Target sequence, the Syd protein from Streptomyces: MTDDENRATLFFYPPVDDADSWHMTFEGLEEALKERFPGALIQTLPTPFREGNFLSFEVLVAEGVGVRGTATIPIEECGCITLKLVTPGEAAPFAQWLRDDFIPSPDLIRFSSEGAMEIGDETHWELPRSGEQAGIEEDLRAHIAYVESI

Starting binder sequence, a minibinder of 66 residues: QREEWYREILKQARELLEELEEQFREIAEEEEDGNEGARRRRRRRLRKEIIYLYNKVVDLYEELQQ

The predicted pose of the binder on its target:
């Protein structure tokens, strides 16, 4: 089974009881993305249904490996970073950067996926608190396998 | 035309999102009745639905901007 069969759209967001804990701004995120992923392509676009913007980005997480995503603020200062149709291997270096560098604490990250949300999964999944990219990749792969089993 | 069809879908999605956001605000305004667990579970579920729908609308809008 190849990694190309394990693509998912992933959502990263803070816990419900700490929704504003990220203190995310689009300017801060843009600056952080450019510092970590040189050559990041970033666009600020207006939202279509309320005042405000969202951030669209494309970064290289490894040589020749591009990841596209968005940053939104869906409700009440709750930030959301979305990675579109990524494999666990593509997502892991980005998720590690979120956990270790961008988000104030590993305890402040939850994730889910488009597939999980479409089947009504109520779990707010967590990344490993520490450790290497391989641990994150393994947990993301397990998430996708869980969703596919339902 | 295809562009008009997308605008109609965006309108319907926007209306549903507004409804979900109102439900979310109503939970926050409910008087405490000693069942904090049920309120918290409903908030967690509804928040997840809002995140999902919001990002779907953003994705559709982004496709129209190309």
């Amino acid at each position: 089974m190849t990694d190309d069969e394990n693509r998912a759209t992933l959502f990263f967001y803070p816990p419900v009881d700490d929704a504003d804990s990220w203190h995310m701004t689009f300017e801060g995120l843009e600056e952080a993305l450019k510092e970590r992923f040189p050559g990041a392509l970033i666009q600020t676009l207006p939202t279509p249904f309320r005042e405000g913007n969202f951030l669209s980005f494309e970064v290289l997480v490894a040589e020749g490996v591009g990841v596209r995503g968005t940053a939104t603020i869906p409700i009440e200062e709750c930030g959301c970073i979305t990675l579109k149709l990524v494999t666990p291997g593509e997502a892991a270096p980005f998720a590690q950067w979120l956990r270790d560098d961008f988000i104030p604490s590993p305890d402040l990250i939850r994730f889910s996926s488009e597939g999980a949300m479409e089947i009504g999964d109520e779990t707010h999944w967590e990344l490993p608190r520490s450790g290497e990219q391989a641990g994150i990749e393994e947990d993301l792969r397990a998430h996708i396998a869980y969703v596919e089993s339902i | 035309q295809r562009e008009e069809w997308y605008r109609e879908i965006l309108k319907q999605a926007r209306e549903l999102l507004e409804e979900l956001e109102e439900q979310f605000r109503e939970i926050a305004e409910e008087e405490e009745d000693g069942n904090e667990g049920a309120r918290r579970r409903r908030r967690r579920r509804l928040r997840k639905e809002i995140i999902y729908l919001y990002n779907k609308v953003v994705d559709l809008y982004e496709e129209l901007q190309q």

The site spans target strands carrying F11, Y13, F54 and T72, loops carrying V16, P48, F49, P74, I75 and H124, and a helix carrying M117. Charged target residues include D17, R50, K84, E114 and D121. The binder's second helix makes most of the contacts, while its first helix reaches target F49, R50 and I75.

All structures and binding effects here are inferred by computation, not observed in experiments. Each step mutates the working design, meaning the best so far, and is compared with it.

## Step 1: E21Q

Binder E21, on the first helix, forms a salt bridge with target R50. What happens when E21Q removes the charge?

Result: The ranking is about the same, and the working design stays. Q21 hydrogen bonds to the backbone of target P74, which may offset the lost bridge.

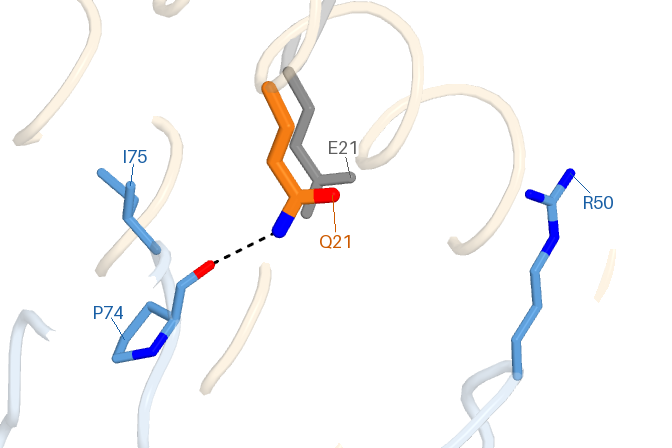
E21Q beside target R50, P74 and I75, with the old side chain gray, the new one orange and target residues blue. The close-ups each come from a single predicted structure, whose polar contacts are dashed; the description keeps to bonds found in a majority of the models.

## Step 2: I50L

On the second helix, binder I50 rests against target P74 and I75. How does its isomer fare in I50L?

Result: The mutation is expected to hurt and is dropped. L50 reaches target I75 but not P74, suggesting that the position of the branch matters to the fit.

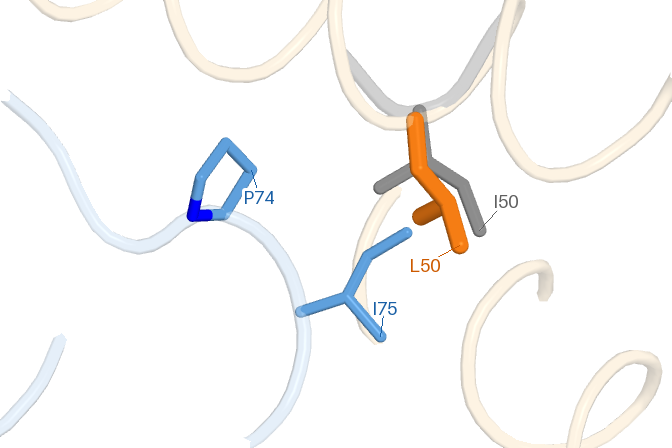
I50L with target P74 and I75.

## Step 3: F24I and R44M

Binder F24 touches target I75, and binder R44 lies along target V16 and H124. What do F24I and R44M do together?

Result: The pair ranks about level and is not kept. I24 has no stable target contact, while M44 retains both of arginine's partners. That packing apparently needs no positive charge.

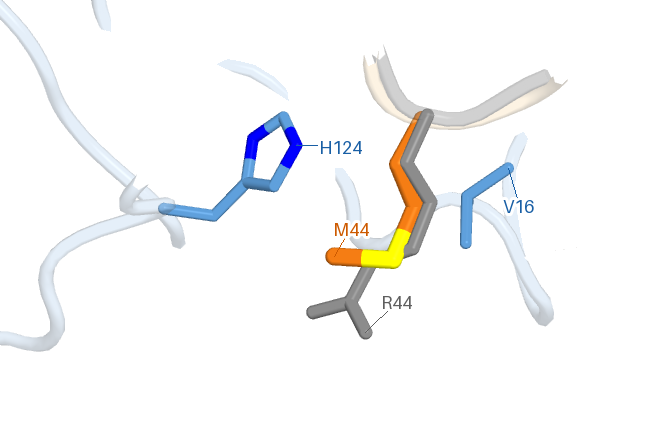
R44M with target V16 and H124.

## Step 4: F24Y and R40E

F24Y adds a hydroxyl to the ring touching target I75, and R40E reverses a charge paired with target D17. Where does this variant rank?

Result: It roughly ties the working design, which stays. Y24 still meets target I75, and E40 sits near the like charge of target D17. A new contact between binder R43 and target V16 may compensate.

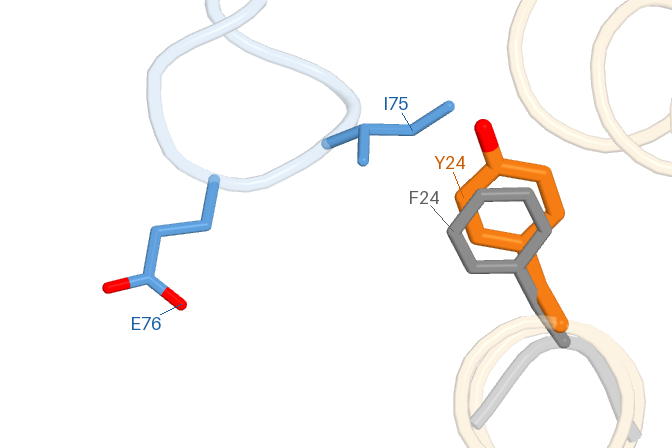
F24Y with target I75 and E76.

## Step 5: R44D and Y52K

Binder R44 contacts target V16 and H124. Binder Y52 lies against target E114, M117 and E118, hydrogen bonding to the last. What follows from R44D with Y52K?

Result: Little change is expected, and neither is adopted. D44 keeps both partners and adds a hydrogen bond to target H124, while K52 retains only target M117. A gain may balance a loss, but the pair cannot establish that.

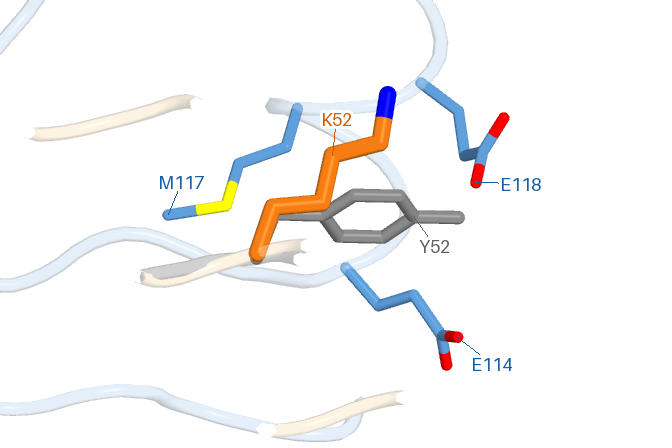
Y52K with target E114, M117 and E118.

## Step 6: L17E and Y52V

L17E replaces a first-helix leucine resting on target F49, and Y52V shrinks the residue spanning target E114, M117 and E118. How does the design respond?

Result: It underperforms in silico, so both are discarded. E17 still touches target F49, and V52 reaches only target M117. A carboxylate against an aromatic ring could be costly, as could the lost tyrosine contacts; neither is isolated here.

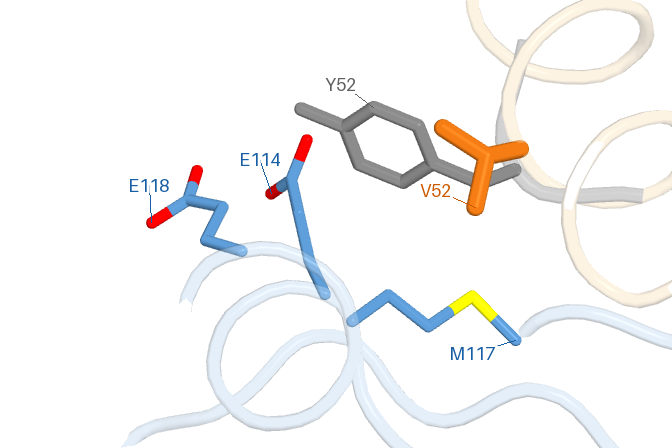
Y52V with target E114, M117 and E118.

## Step 7: E62Y

Binder E62 touches target F54, hydrogen bonds to target S56 and pairs with target K84. What does the ring of E62Y change?

Result: The ranking hardly moves, and E62 stays. Y62 meets target L45 and F54 and bonds to the backbone of target P46, apparently a fair exchange for glutamate's polar contacts.

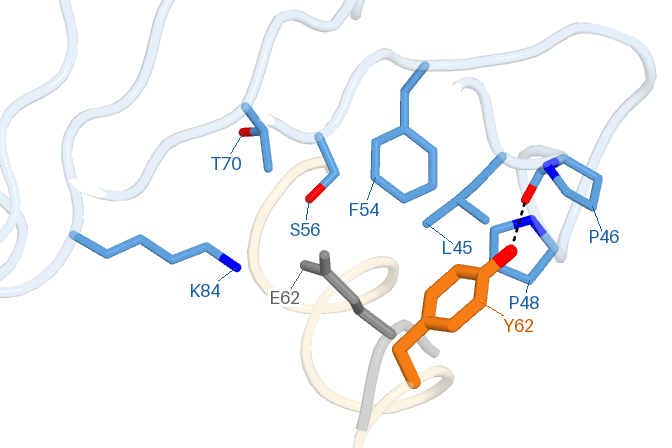
E62Y with target residues including L45, P46, F54, S56 and K84.

## Step 8: V58S

Binder V58 sits among target F49, F54 and T72. What is the effect of a small polar residue, V58S?

Result: The variant ranks lower and is set aside. S58 contacts only target F54. Serine probably leaves space unfilled and puts a hydroxyl in largely nonpolar surroundings.

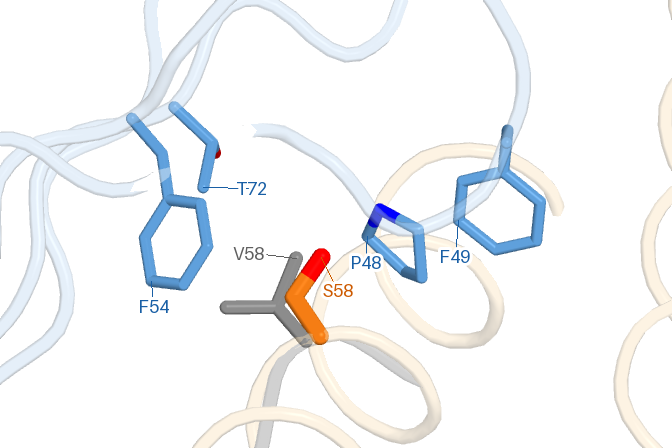
V58S with target P48, F49, F54 and T72.

## Step 9: I51Y

Binder I51 nestles against target F11, Y13 and P74. How does this ring-rich patch receive I51Y?

Result: Tyrosine is expected to hurt, so isoleucine remains. Y51 keeps those partners and adds target C78 and C80, but binder N55 loses its hydrogen bond to target T72. The bulk may disturb the neighboring fit despite touching more residues.

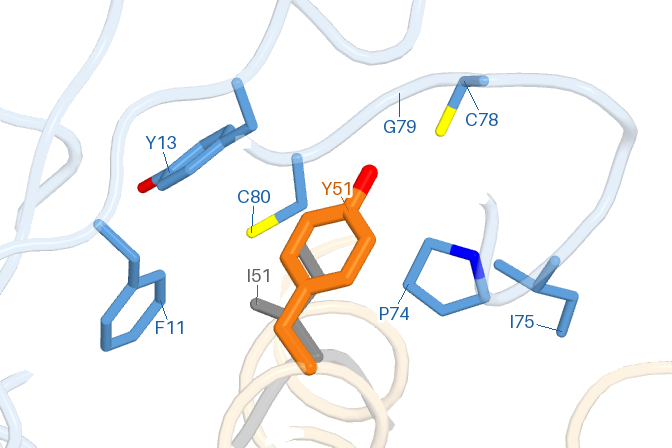
I51Y with target residues including F11, Y13, P74, C78 and C80.

## Step 10: E21L

E21L puts a hydrophobic side chain in place of the glutamate paired with target R50. Does the ranking shift?

Result: Not appreciably, and the working design is unchanged. L21 only grazes target P74 and I75. Together with E21Q, this suggests that the salt bridge is dispensable.

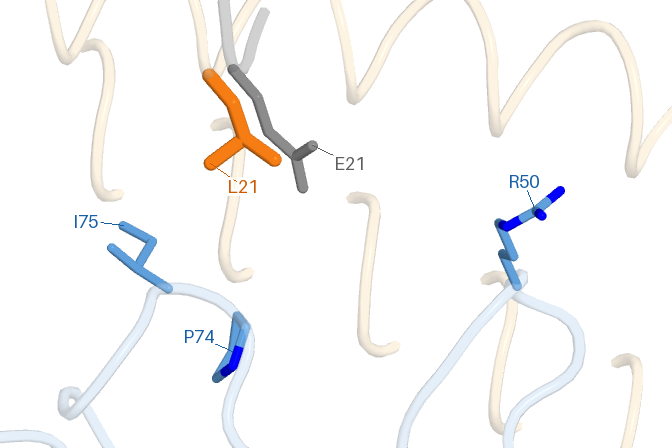
E21L with target R50, P74 and I75.

## Step 11: V58Y

V58Y enlarges the binder residue lying among target F49, F54 and T72. What does the added volume do?

Result: The variant ranks far lower and is rejected. Y58 gains target T47 and P48 but loses F49. Binder Y61 and E62 both lose target F54, and binder N55 loses its bond to target T72. The ring likely crowds its neighbors; with serine also disfavored, a compact nonpolar group seems to fit best.

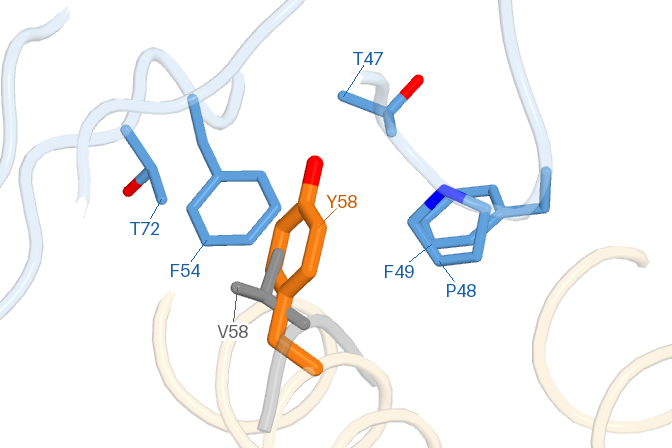
V58Y with target T47, P48, F49, F54 and T72.

## Step 12: I51K and V57E

Binder I51 contacts target F11, Y13 and P74, and binder V57 contacts target F49. What happens when I51K and V57E introduce charges?

Result: The pair underperforms in silico by a wide margin and is dropped. The binder cannot be placed reliably, so no new contacts can be described. The cost of burying charge against nonpolar surfaces is a plausible cause, at either position or both.

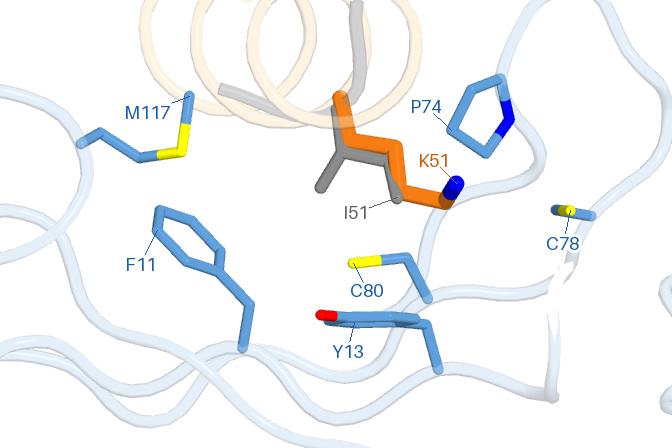
I51K with target residues including F11, Y13 and P74.

## Step 13: R43P

Binder R43, in the second helix, only brushes target V16 and D17. How does R43P fare?

Result: It ranks lower, and arginine stays. P43 makes no lasting target contact, and hydrogen bonds vanish from binder R47 to target P14 and from binder Y52 to target E118. Proline lacks the backbone NH a helix uses, so it may distort this one.

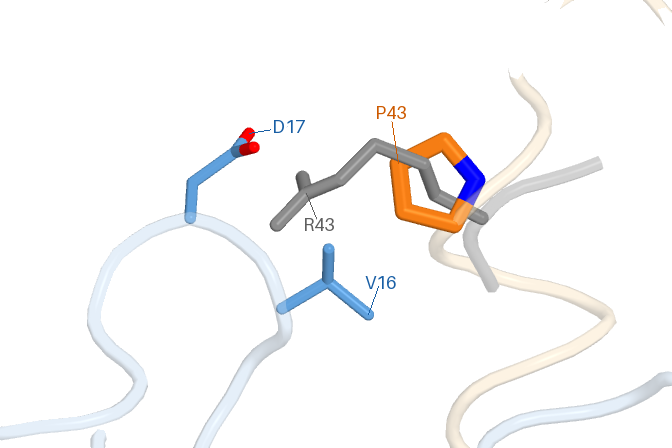
R43P with target V16 and D17.

## Step 14: N55Q

Binder N55 touches target F11 and hydrogen bonds to target T72 and T82. What does one more methylene, N55Q, bring?

Result: The two designs perform about equally in silico, and N55 remains. Q55 keeps target F11 and T82 and bonds to T70 instead of T72. The clustered threonines seem to accommodate either amide.

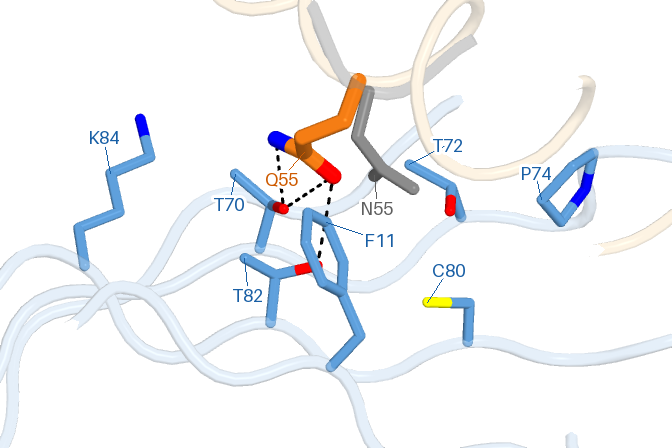
N55Q with target residues including F11, T70, T72 and T82.

## Step 15: Y61F

Binder Y61 leans on target P48 and F54. What happens when Y61F removes its hydroxyl?

Result: The mutation is expected to help and joins the working design. F61 keeps the same partners, so its contacts do not explain the gain, though a plain ring may suit this nonpolar spot. Elsewhere, binder R43 and R47 add contacts, while binder K48 loses its salt bridge to target D121 and its packing against target H124.

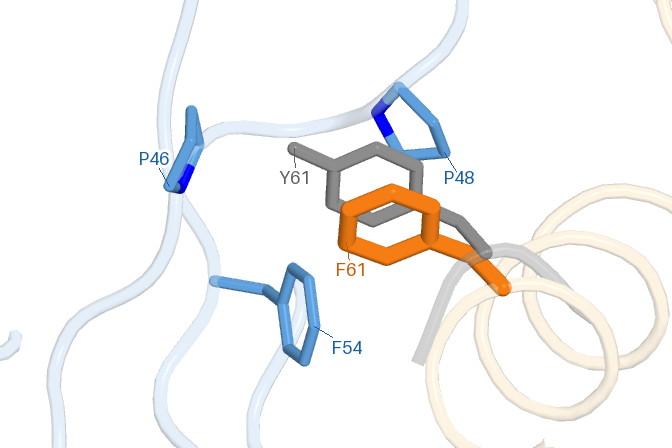
Y61F with target P46, P48 and F54.

## Step 16: L10M and R47M

Binder L10, on the first helix, has no regular target partner. Binder R47 now bonds to the backbone of target P14 and P15 and touches target V16 and I75. What comes of L10M with R47M?

Result: The pair outperforms the working design in silico, and both are carried forward with Y61F. M10 reaches target P48 and F49, while M47 lies against target Y13, P14, V16 and H124. Binder K48 recovers its bridge to target D121, although binder I51 loses target P74 and binder N55 its bond to target T72. Added nonpolar packing is a likely reason, but neither methionine can be credited alone.

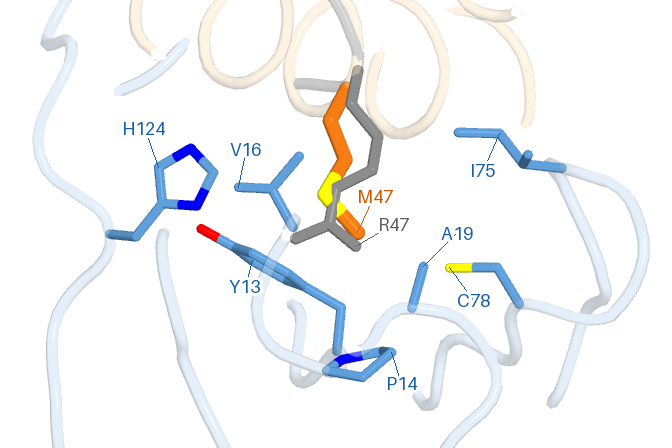
R47M with target residues including Y13, P14, V16, I75 and H124.

## Step 17: R41K

Binder R41, on the second helix, makes no consistent contact with the target. Does the charge-preserving R41K matter?

Result: It is expected to be about neutral and is not kept. K41 just skims target E122, probably too lightly to count. Binder R43 loses a salt bridge to target D17 without evident cost.

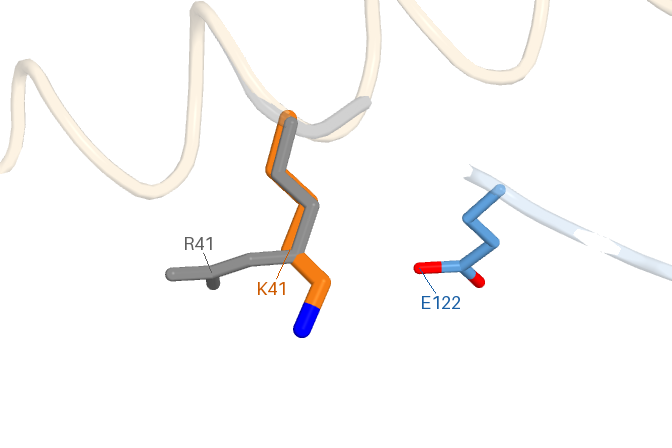
R41K with target E122.

## Step 18: R44D

Binder R44 lies along target V16 and H124, and its backbone now hydrogen bonds to that histidine. What does R44D do by itself?

Result: The variant ranks about level, so R44 stays. D44 still touches both partners but lacks the backbone bond, and binder K48 loses its hydrogen bond to target S112 and bridge to target D121. Charge at position 44 appears to matter little.

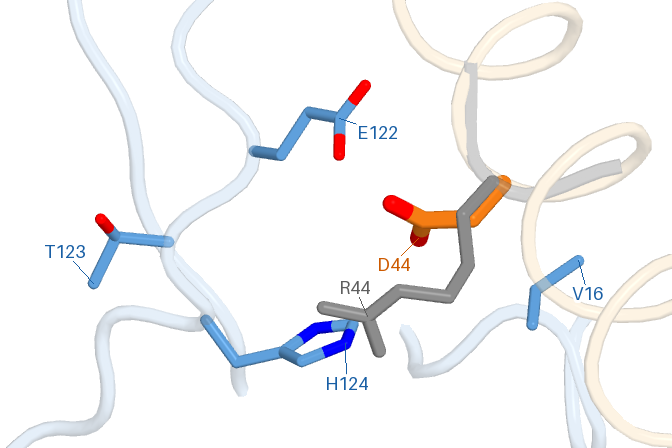
R44D with target V16, E122, T123 and H124.

## Step 19: R40V

Binder R40 forms a salt bridge with target D17. How does the short, uncharged side chain of R40V compare?

Result: No real difference is predicted, and the working design stands. V40 has no persistent target contact, and binder R43 also loses its bridge to target D17. As R40E suggests too, pairing with this aspartate seems to contribute little.

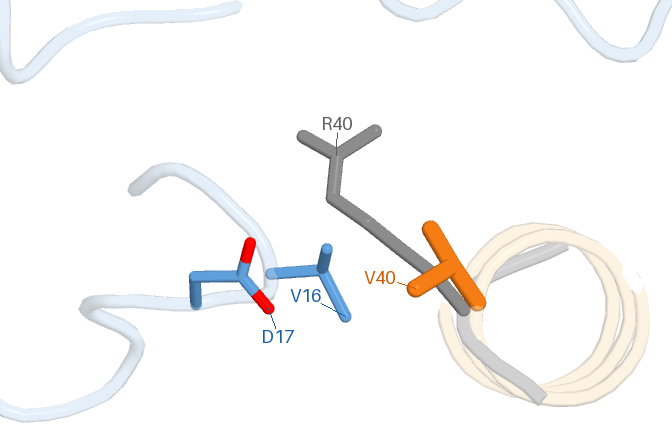
R40V with target V16 and D17.

## What this target wants

The best design overall carries L10M, R47M and Y61F. It ranks far higher than the start, and its interface is predicted with confidence.

Final binder sequence: QREEWYREIMKQARELLEELEEQFREIAEEEEDGNEGARRRRRRRLMKEIIYLYNKVVDLFEELQQ

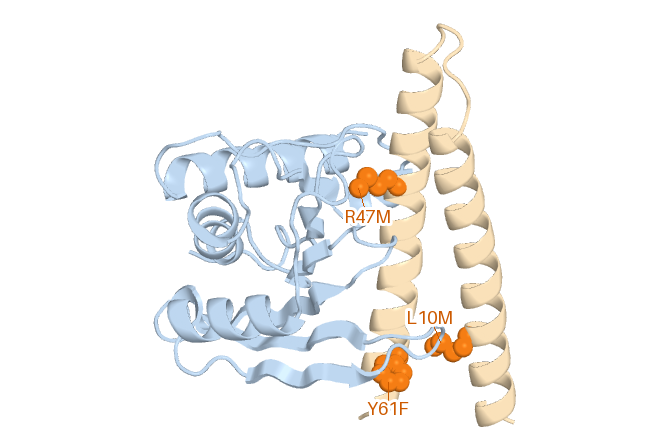
The final complex, with the target pale blue, the binder pale orange and side chains that differ from the start as orange spheres.

The predictions favor a second helix with a closely fitted nonpolar face. They prefer branched aliphatic residues at its center: binder I50 against target P74 and I75, binder I51 against target F11 and Y13, and binder V58 against target F49 and F54. At binder position 61, facing target P48 and F54, they prefer phenylalanine to tyrosine. Methionines at binder positions 10 and 47 are favored as a pair. Keeping binder L17 and V57 nonpolar beside target F49 also looks sensible, though that evidence comes from double mutations.

Polar contacts allow more freedom in the predictions. Binder position 55 accepts either amide beside the target's threonines, and positions 21, 40, 44 and 62 tolerate quite different side chains. Binder K48, Y54, K56 and D59 also make modelled contacts, but they are never mutated, so their importance is untested.

The predictions disfavor leucine at binder position 50, tyrosine at 51 or 58, serine at 58, proline within the second helix at 43, and combinations that put charge on the nonpolar face at 17, 51 and 57.